The target was the damage-inducible protein DinB from Bacteria.

Target sequence: MVDIVDYLHRLFAYDDWANREVLGALHSAATPPARSLKLIAHILSAEGLWLARLSQQKAVLPVWPDLTFAECDAEAERLAVSWRSYLEECQEHGLSRQIEYVNSKGESWTSRVDDVLLHVVTHSAYHRGQIASDMRAAGLTPAYTDFIHGVRQGLVK

Starting design, a 79-residue minibinder and the first reference: SVSVDDLSDDEQQEWLKYFRYALNQGDFGALSEEDKAELQAFIDAGDLLNVARLLARGFGMDVEDEDDLFEEVVFFIFN

The complexes described here were modelled and the binding outcomes computed from them; none of it was measured.

## Design 1: G29Y/G58Y

Two glycines of the binder were replaced by tyrosine. G29, in the loop after helix 1, formed a backbone-to-backbone hydrogen bond with the target's W64. G58, on helix 3, made only slight contact with the target's K38. The double mutation gave a large predicted loss, and the reference was kept. The model could not place the variant reliably, so there were no new contacts to read. Two bulky rings where there had been no side chains may have crowded the interface, but the pair does not show which one mattered.

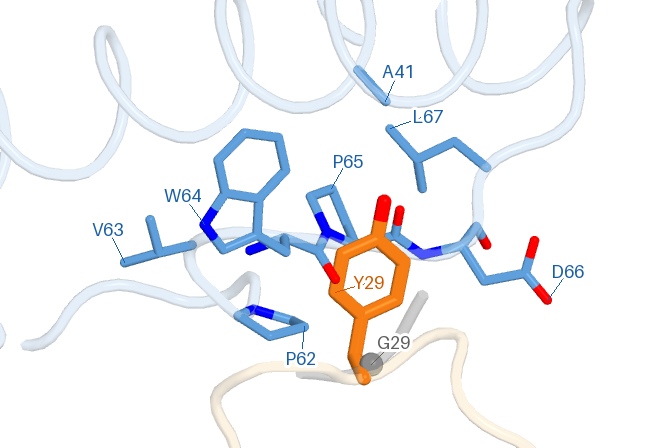
Close-up of G29Y laid onto the reference's pose, with the old side chain in gray, the new one in orange, and target residues including V63, W64 and P65 in blue. Here and below, any dashes link polar atoms that lie close in one sampled model; a bond that most other predictions lack is treated as absent in the text.

## Design 2: G60D

G60 sat in the loop following helix 3 of the binder, where it made little more than passing contact with the target's R35. Here it became aspartate. The mutation was predicted to be advantageous, and G60D was carried into the reference. D60 lay against the target's A34 and R35 and formed a salt bridge with K38. The likely reason is charge: an acidic side chain had been placed beside two basic target residues.

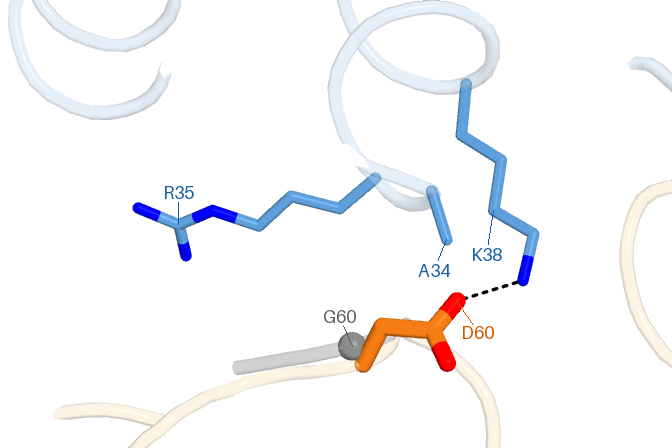
Close-up of G60D beside the target's A34, R35 and K38.

## Design 3: M61G/F76H

M61, next to the new aspartate, touched the target's R35 only lightly. F76, on helix 4, was more deeply involved, packing against R35, L39 and W64 of the target. Glycine replaced the first and histidine the second. By the score this design was far inferior, and the reference stood. No dependable pose was obtained. Histidine is smaller and more polar than phenylalanine, which may suit a contact with L39 and W64 poorly, though the loss of M61 could also have contributed.

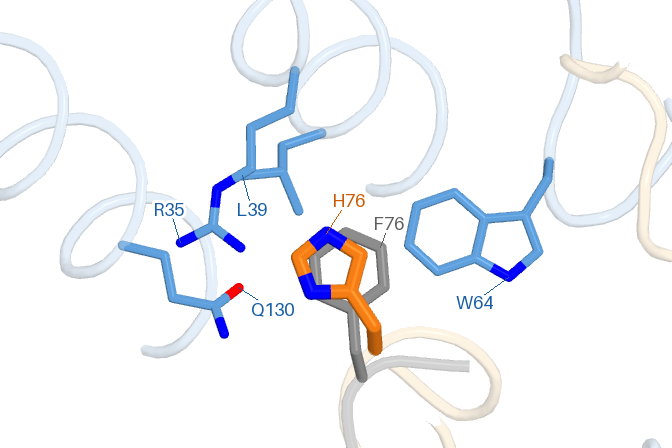
Close-up of F76H laid onto the reference's pose, near the target's R35, L39, W64 and Q130.

## Design 4: A22Y

A22 lay on helix 1 of the binder, just brushing the target's S104. The mutation exchanged its small methyl group for a phenol ring. It was predicted to be severely damaging and was not carried forward. The interface could no longer be modelled with confidence. As this was a single mutation, the loss belongs to Y22 itself, and the simplest inference is that the space beside S104 was too tight for a large side chain.

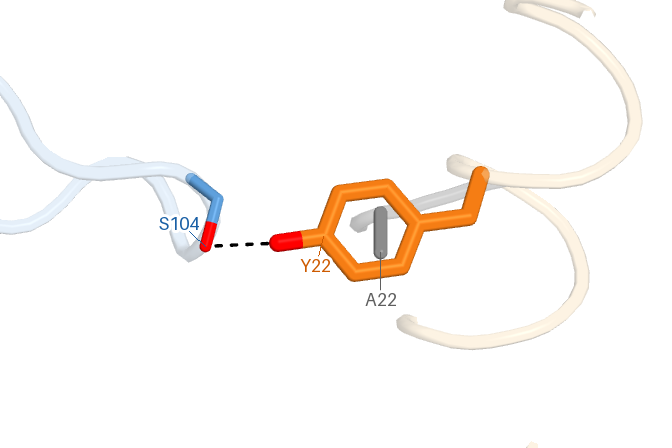
Close-up of A22Y beside the target's S104.

## Design 5: A30Q

A30 sat in the loop after helix 1, in contact with the target's K38 and W64, and its backbone was hydrogen-bonded to the backbone of W64. Glutamine kept the position uncharged but made it longer and more polar. A large predicted loss followed, leaving the reference unchanged. The model gave no trustworthy placement for Q30. The added bulk, the added polarity, or both may have been unwelcome against W64.

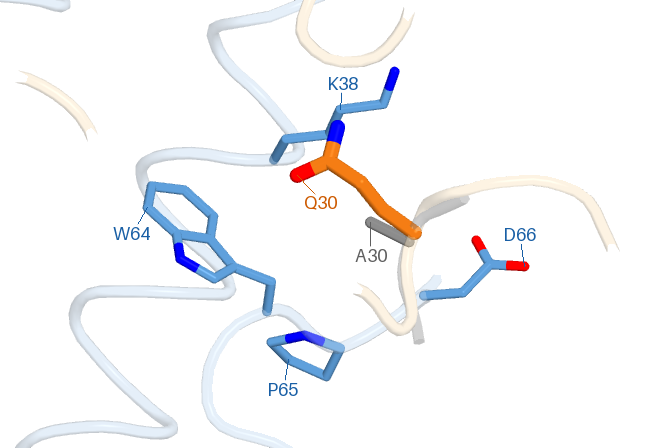
Close-up of A30Q laid onto the reference's pose, near the target's K38, W64, P65 and D66.

## Design 6: W15H/G26D

W15, on helix 1 of the binder, packed against the target's K105. G26, in the loop beyond that helix, only grazed P62. The first became histidine and the second aspartate. Together they were superior by the score, and both entered the reference. The contacts do not explain this gain: H15 kept no lasting contact with the target, and D26 touched P62 as lightly as the glycine had. The pair suggests only that the tryptophan's packing on K105 was dispensable, without showing which mutation helped.

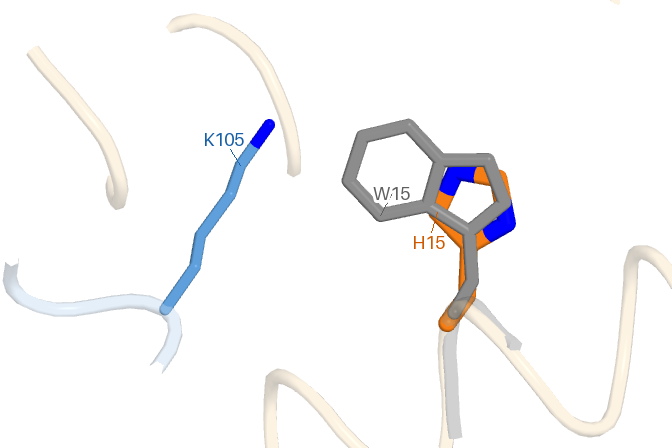
Close-up of W15H beside the target's K105.

## Design 7: Y18D/F75H

Y18, on helix 1, packed against the target's K105 and was hydrogen-bonded to E107. F75, on helix 4, made slight contact with Y126. They were changed to aspartate and histidine. The pair was predicted to be tolerated, with no clear change in the score, and the reference was retained. D18 still packed on K105 but brought a negative charge close to the acidic E107. H75 held no steady contact, and the neighbouring Y21 lost its packing on V102. Attraction to K105 may have offset repulsion from E107.

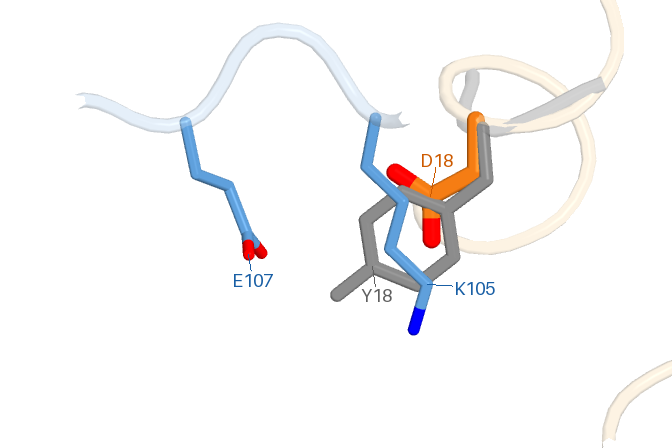
Close-up of Y18D beside the target's K105 and E107.

## Design 8: D26V/F76L

The recently introduced D26, which barely met the target's P62, was changed to valine. In the same design F76, packed against R35, L39 and W64 of the target, became leucine. The score fell far below that of the reference, which was kept. Again no reliable pose emerged. Leucine is hydrophobic but lacks an aromatic ring, so its contact with W64 may have been poorer; the effect of V26 cannot be separated from it.

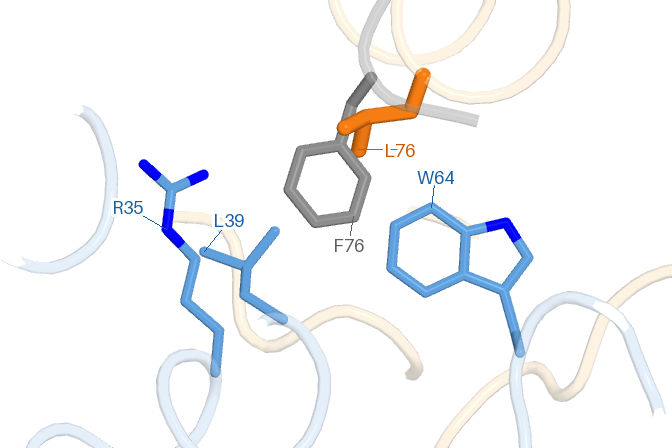
Close-up of F76L laid onto the reference's pose, near the target's R35, L39 and W64.

## Design 9: F59M/F76V

F59, on helix 3 of the binder, and F76, on helix 4, both packed on the target's W64, and F76 also reached R35 and L39. Methionine and valine took their places. This was another large predicted loss, and neither mutation was kept. M59 still packed on W64, whereas V76 kept W64 but gave up R35 and L39. Valine's smaller side chain probably accounts for those missing contacts, although the methionine may also have carried a cost.

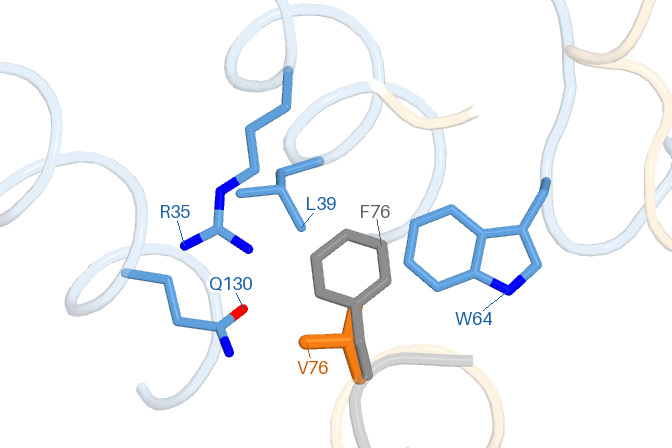
Close-up of F76V near the target's R35, L39, W64 and Q130.

## Design 10: Y18V/Y21R

Two helix 1 tyrosines were changed. Y18 packed on the target's K105 and was hydrogen-bonded to E107, while Y21 covered V102, S104, K105 and G106. They became valine and arginine. The combination was inferior by the score, and the reference remained in place. V18 kept its packing on K105 without the hydrogen bond, R21 retained only G106, and D60 no longer packed on A34. A positive charge near K105 was probably unfavorable, but the two mutations were not tested apart.

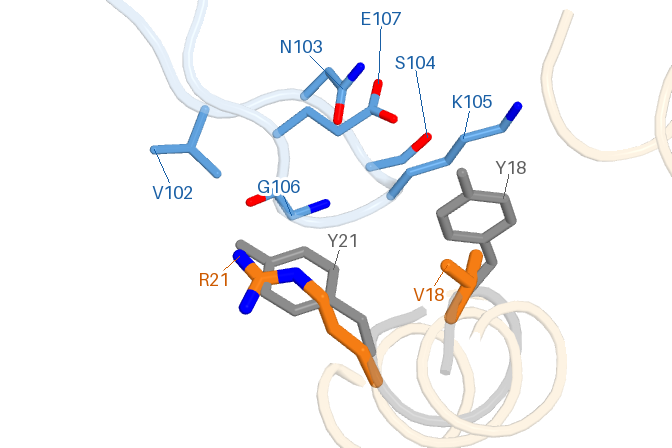
Close-up of Y18V/Y21R near the target's V102, S104, K105, G106 and E107.

## Design 11: D27N

D27 lay in the loop after helix 1, packed against the target's V63, with a backbone-to-backbone hydrogen bond to W64. Asparagine has nearly the same size but no charge. The score hardly moved; the mutation was predicted to be tolerated and was not adopted. N27 kept both contacts, and its side chain gained a hydrogen bond to the backbone of S104. Elsewhere Y18 gained packing on E107, while Y21 lost V102 and F78 lost S104. These small gains and losses may have cancelled out.

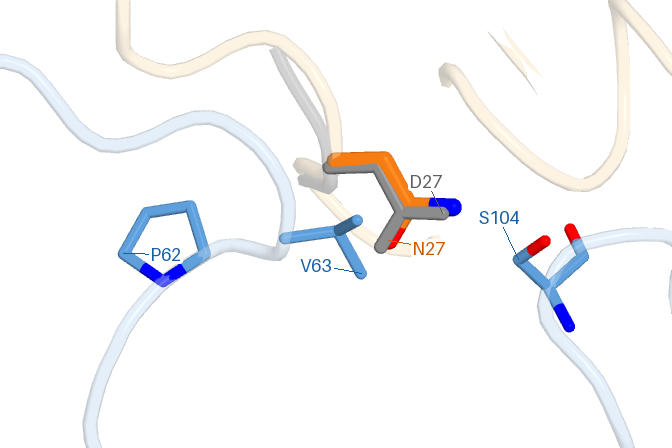
Close-up of D27N beside the target's P62, V63 and S104.

## Design 12: F76A

F76 was changed alone this time, from phenylalanine to alanine, removing most of the side chain that packed on the target's R35, L39 and W64. A predicted loss resulted, and phenylalanine stayed in the reference. A76 only just met W64 and no longer packed on R35 or L39. With no other mutation present, the loss can be assigned to this position, most likely because the small methyl group left the hydrophobic contact unfilled.

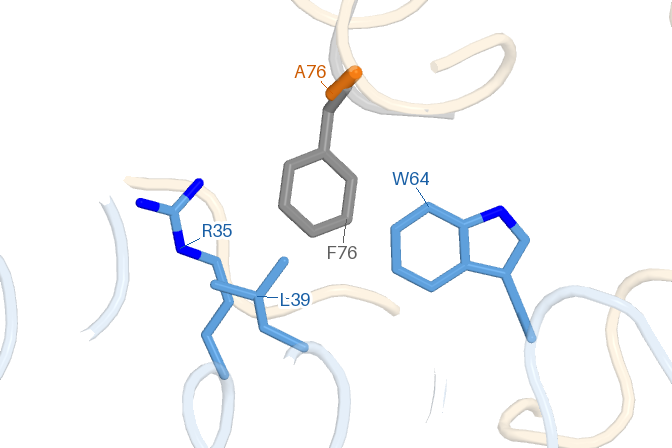
Close-up of F76A near the target's R35, L39 and W64.

## Design 13: A30Y

A30, in contact with the target's K38 and W64 and hydrogen-bonded through its backbone to W64, was changed to tyrosine. The design scored below the reference and was set aside. Y30 itself preserved all of these contacts. The differences lay around it: F28 stopped packing on W64, and D60 stopped packing on A34 and R35. The larger side chain may have displaced its neighbours, gaining less than they lost.

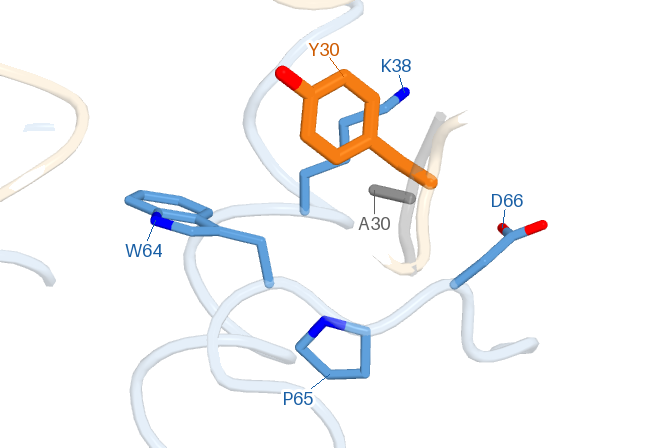
Close-up of A30Y near the target's K38, W64, P65 and D66.

## Design 14: F28H

F28 sat in the same binder loop, with its ring packed on the target's W64. Histidine also has a ring, though a smaller and more polar one. The mutation was predicted to be damaging, so F28 was retained. H28 met W64 only marginally. Keeping an aromatic ring was therefore not enough here; size and hydrophobic character probably mattered too.

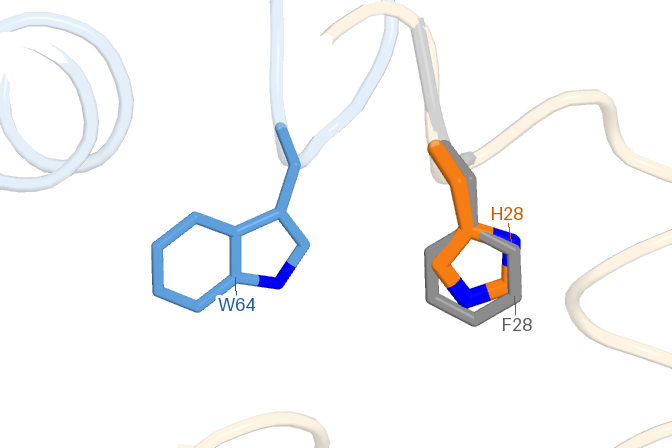
Close-up of F28H beside the target's W64.

## Design 15: D26N

D26, carried in the reference since design 6, was changed to asparagine, which removed its charge at almost constant size. Its contact with the target's P62 was minimal. No real difference in the score was predicted, and aspartate was kept. N26 touched P62 just as lightly. The negative charge at this position seems to have contributed little, as might be expected beside an uncharged proline.

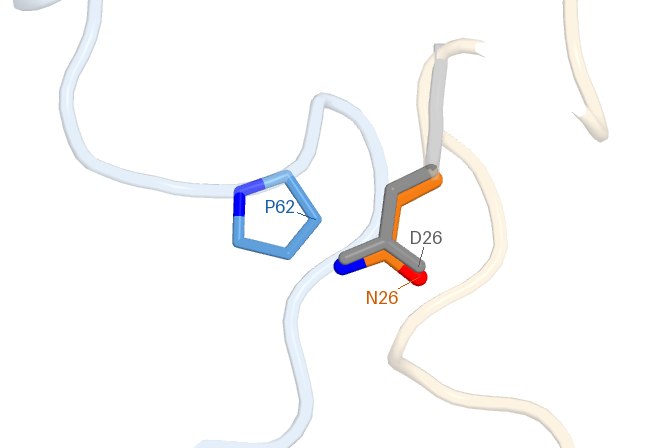
Close-up of D26N beside the target's P62.

## Design 16: A30K/F78L

A30, with its packing on the target's K38 and W64 and its backbone hydrogen bond to W64, became lysine. F78, near the end of helix 4, packed on S104 and K105 and became leucine. The predicted loss was large, and the reference was unchanged. The model did not settle on a dependable interface. A second positive charge beside K38 is a plausible cause, though the loss of the ring at F78 may have added to it.

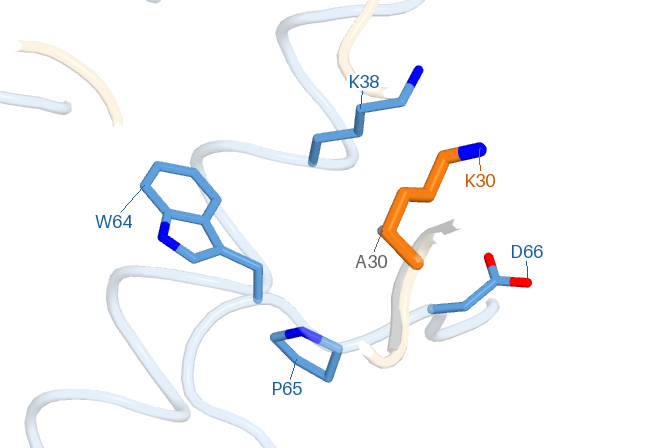
Close-up of A30K near the target's K38, W64, P65 and D66.

## Design 17: F75A/I77T

Two helix 4 residues were changed: F75, in faint contact with the target's Y126, to alanine, and I77, whose backbone was hydrogen-bonded to W64, to threonine. The pair was inferior by the score, and neither was kept. A75 had no steady contact with the target, while T77 preserved the backbone hydrogen bond. So little was lost at the interface that the contacts do not explain the result.

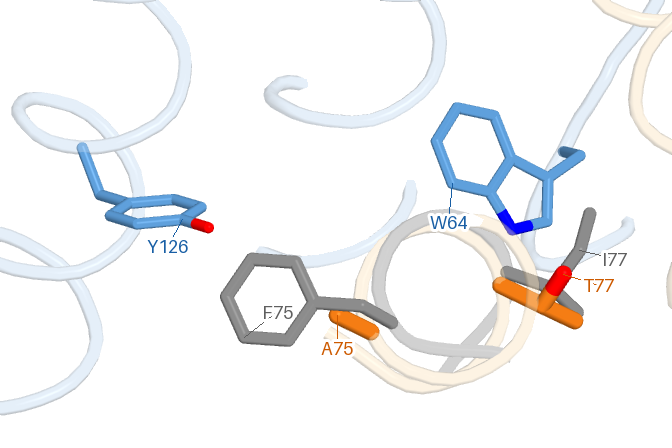
Close-up of F75A/I77T near the target's W64 and Y126.

## Design 18: F75H/N79S

F75, still only touching the target's Y126, was changed to histidine. N79, the binder's last residue, had backbone hydrogen bonds to H42, H123 and H127 and was changed to serine. The pair brought a predicted gain, and both mutations were carried into the reference. H75 made no lasting contact, and S79 kept only the hydrogen bond to H42. Fewer contacts accompanied a better score, so the interface does not account for the gain, nor does it show which mutation was responsible.

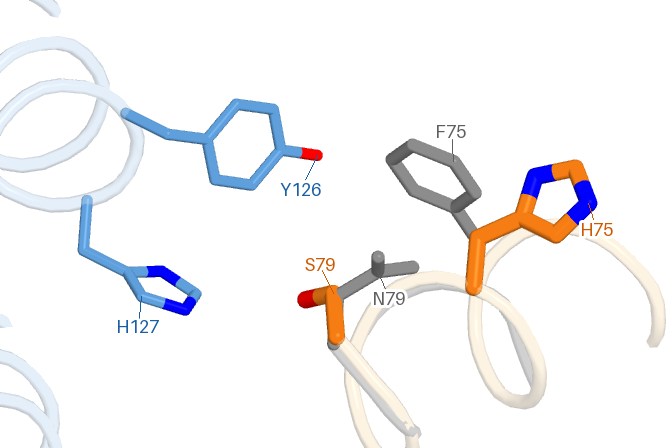
Close-up of F75H/N79S near the target's Y126 and H127.

## The final design

The last reference was the best design overall, predicted to be far superior to the starting design. It carried W15H, G26D, G60D, F75H and N79S.

Final sequence: SVSVDDLSDDEQQEHLKYFRYALNQDDFGALSEEDKAELQAFIDAGDLLNVARLLARGFDMDVEDEDDLFEEVVHFIFS

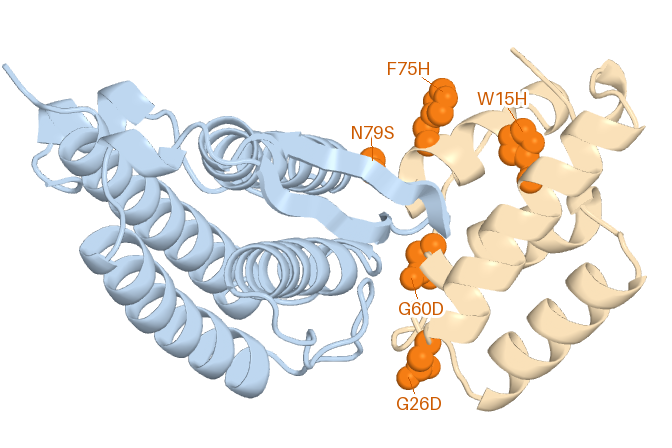
The whole final complex, with the target in pale blue, the binder in pale orange, and the side chains that differ from the starting design as orange spheres.

## What this target wants from a binder

The predictions favor an interface built around the target's W64. At F76 they favor a full phenylalanine: alanine alone was worse, and histidine, leucine and valine each appeared in losing pairs. F28 also favors phenylalanine over histidine. F59 packs on W64 too, but its one replacement was never tested alone.

Small residues are favored where the backbone runs close to the target. A30 did not accept glutamine or tyrosine, and lysine failed in a pair; A22 did not accept tyrosine. G29 is probably similar, though it was changed only together with G58.

Charge should complement the target. Aspartate at position 60, facing K38 and R35, gave the clearest explained gain. Near K105 and E107, the tyrosines at 18 and 21 are the safer choice: losing both was unfavorable, although Y18D was tolerated alongside F75H.

Positions 26 and 27 accept either aspartate or asparagine. Positions 15, 75 and 79 can change despite losing contacts, but the gains there came from pairs and remain unexplained.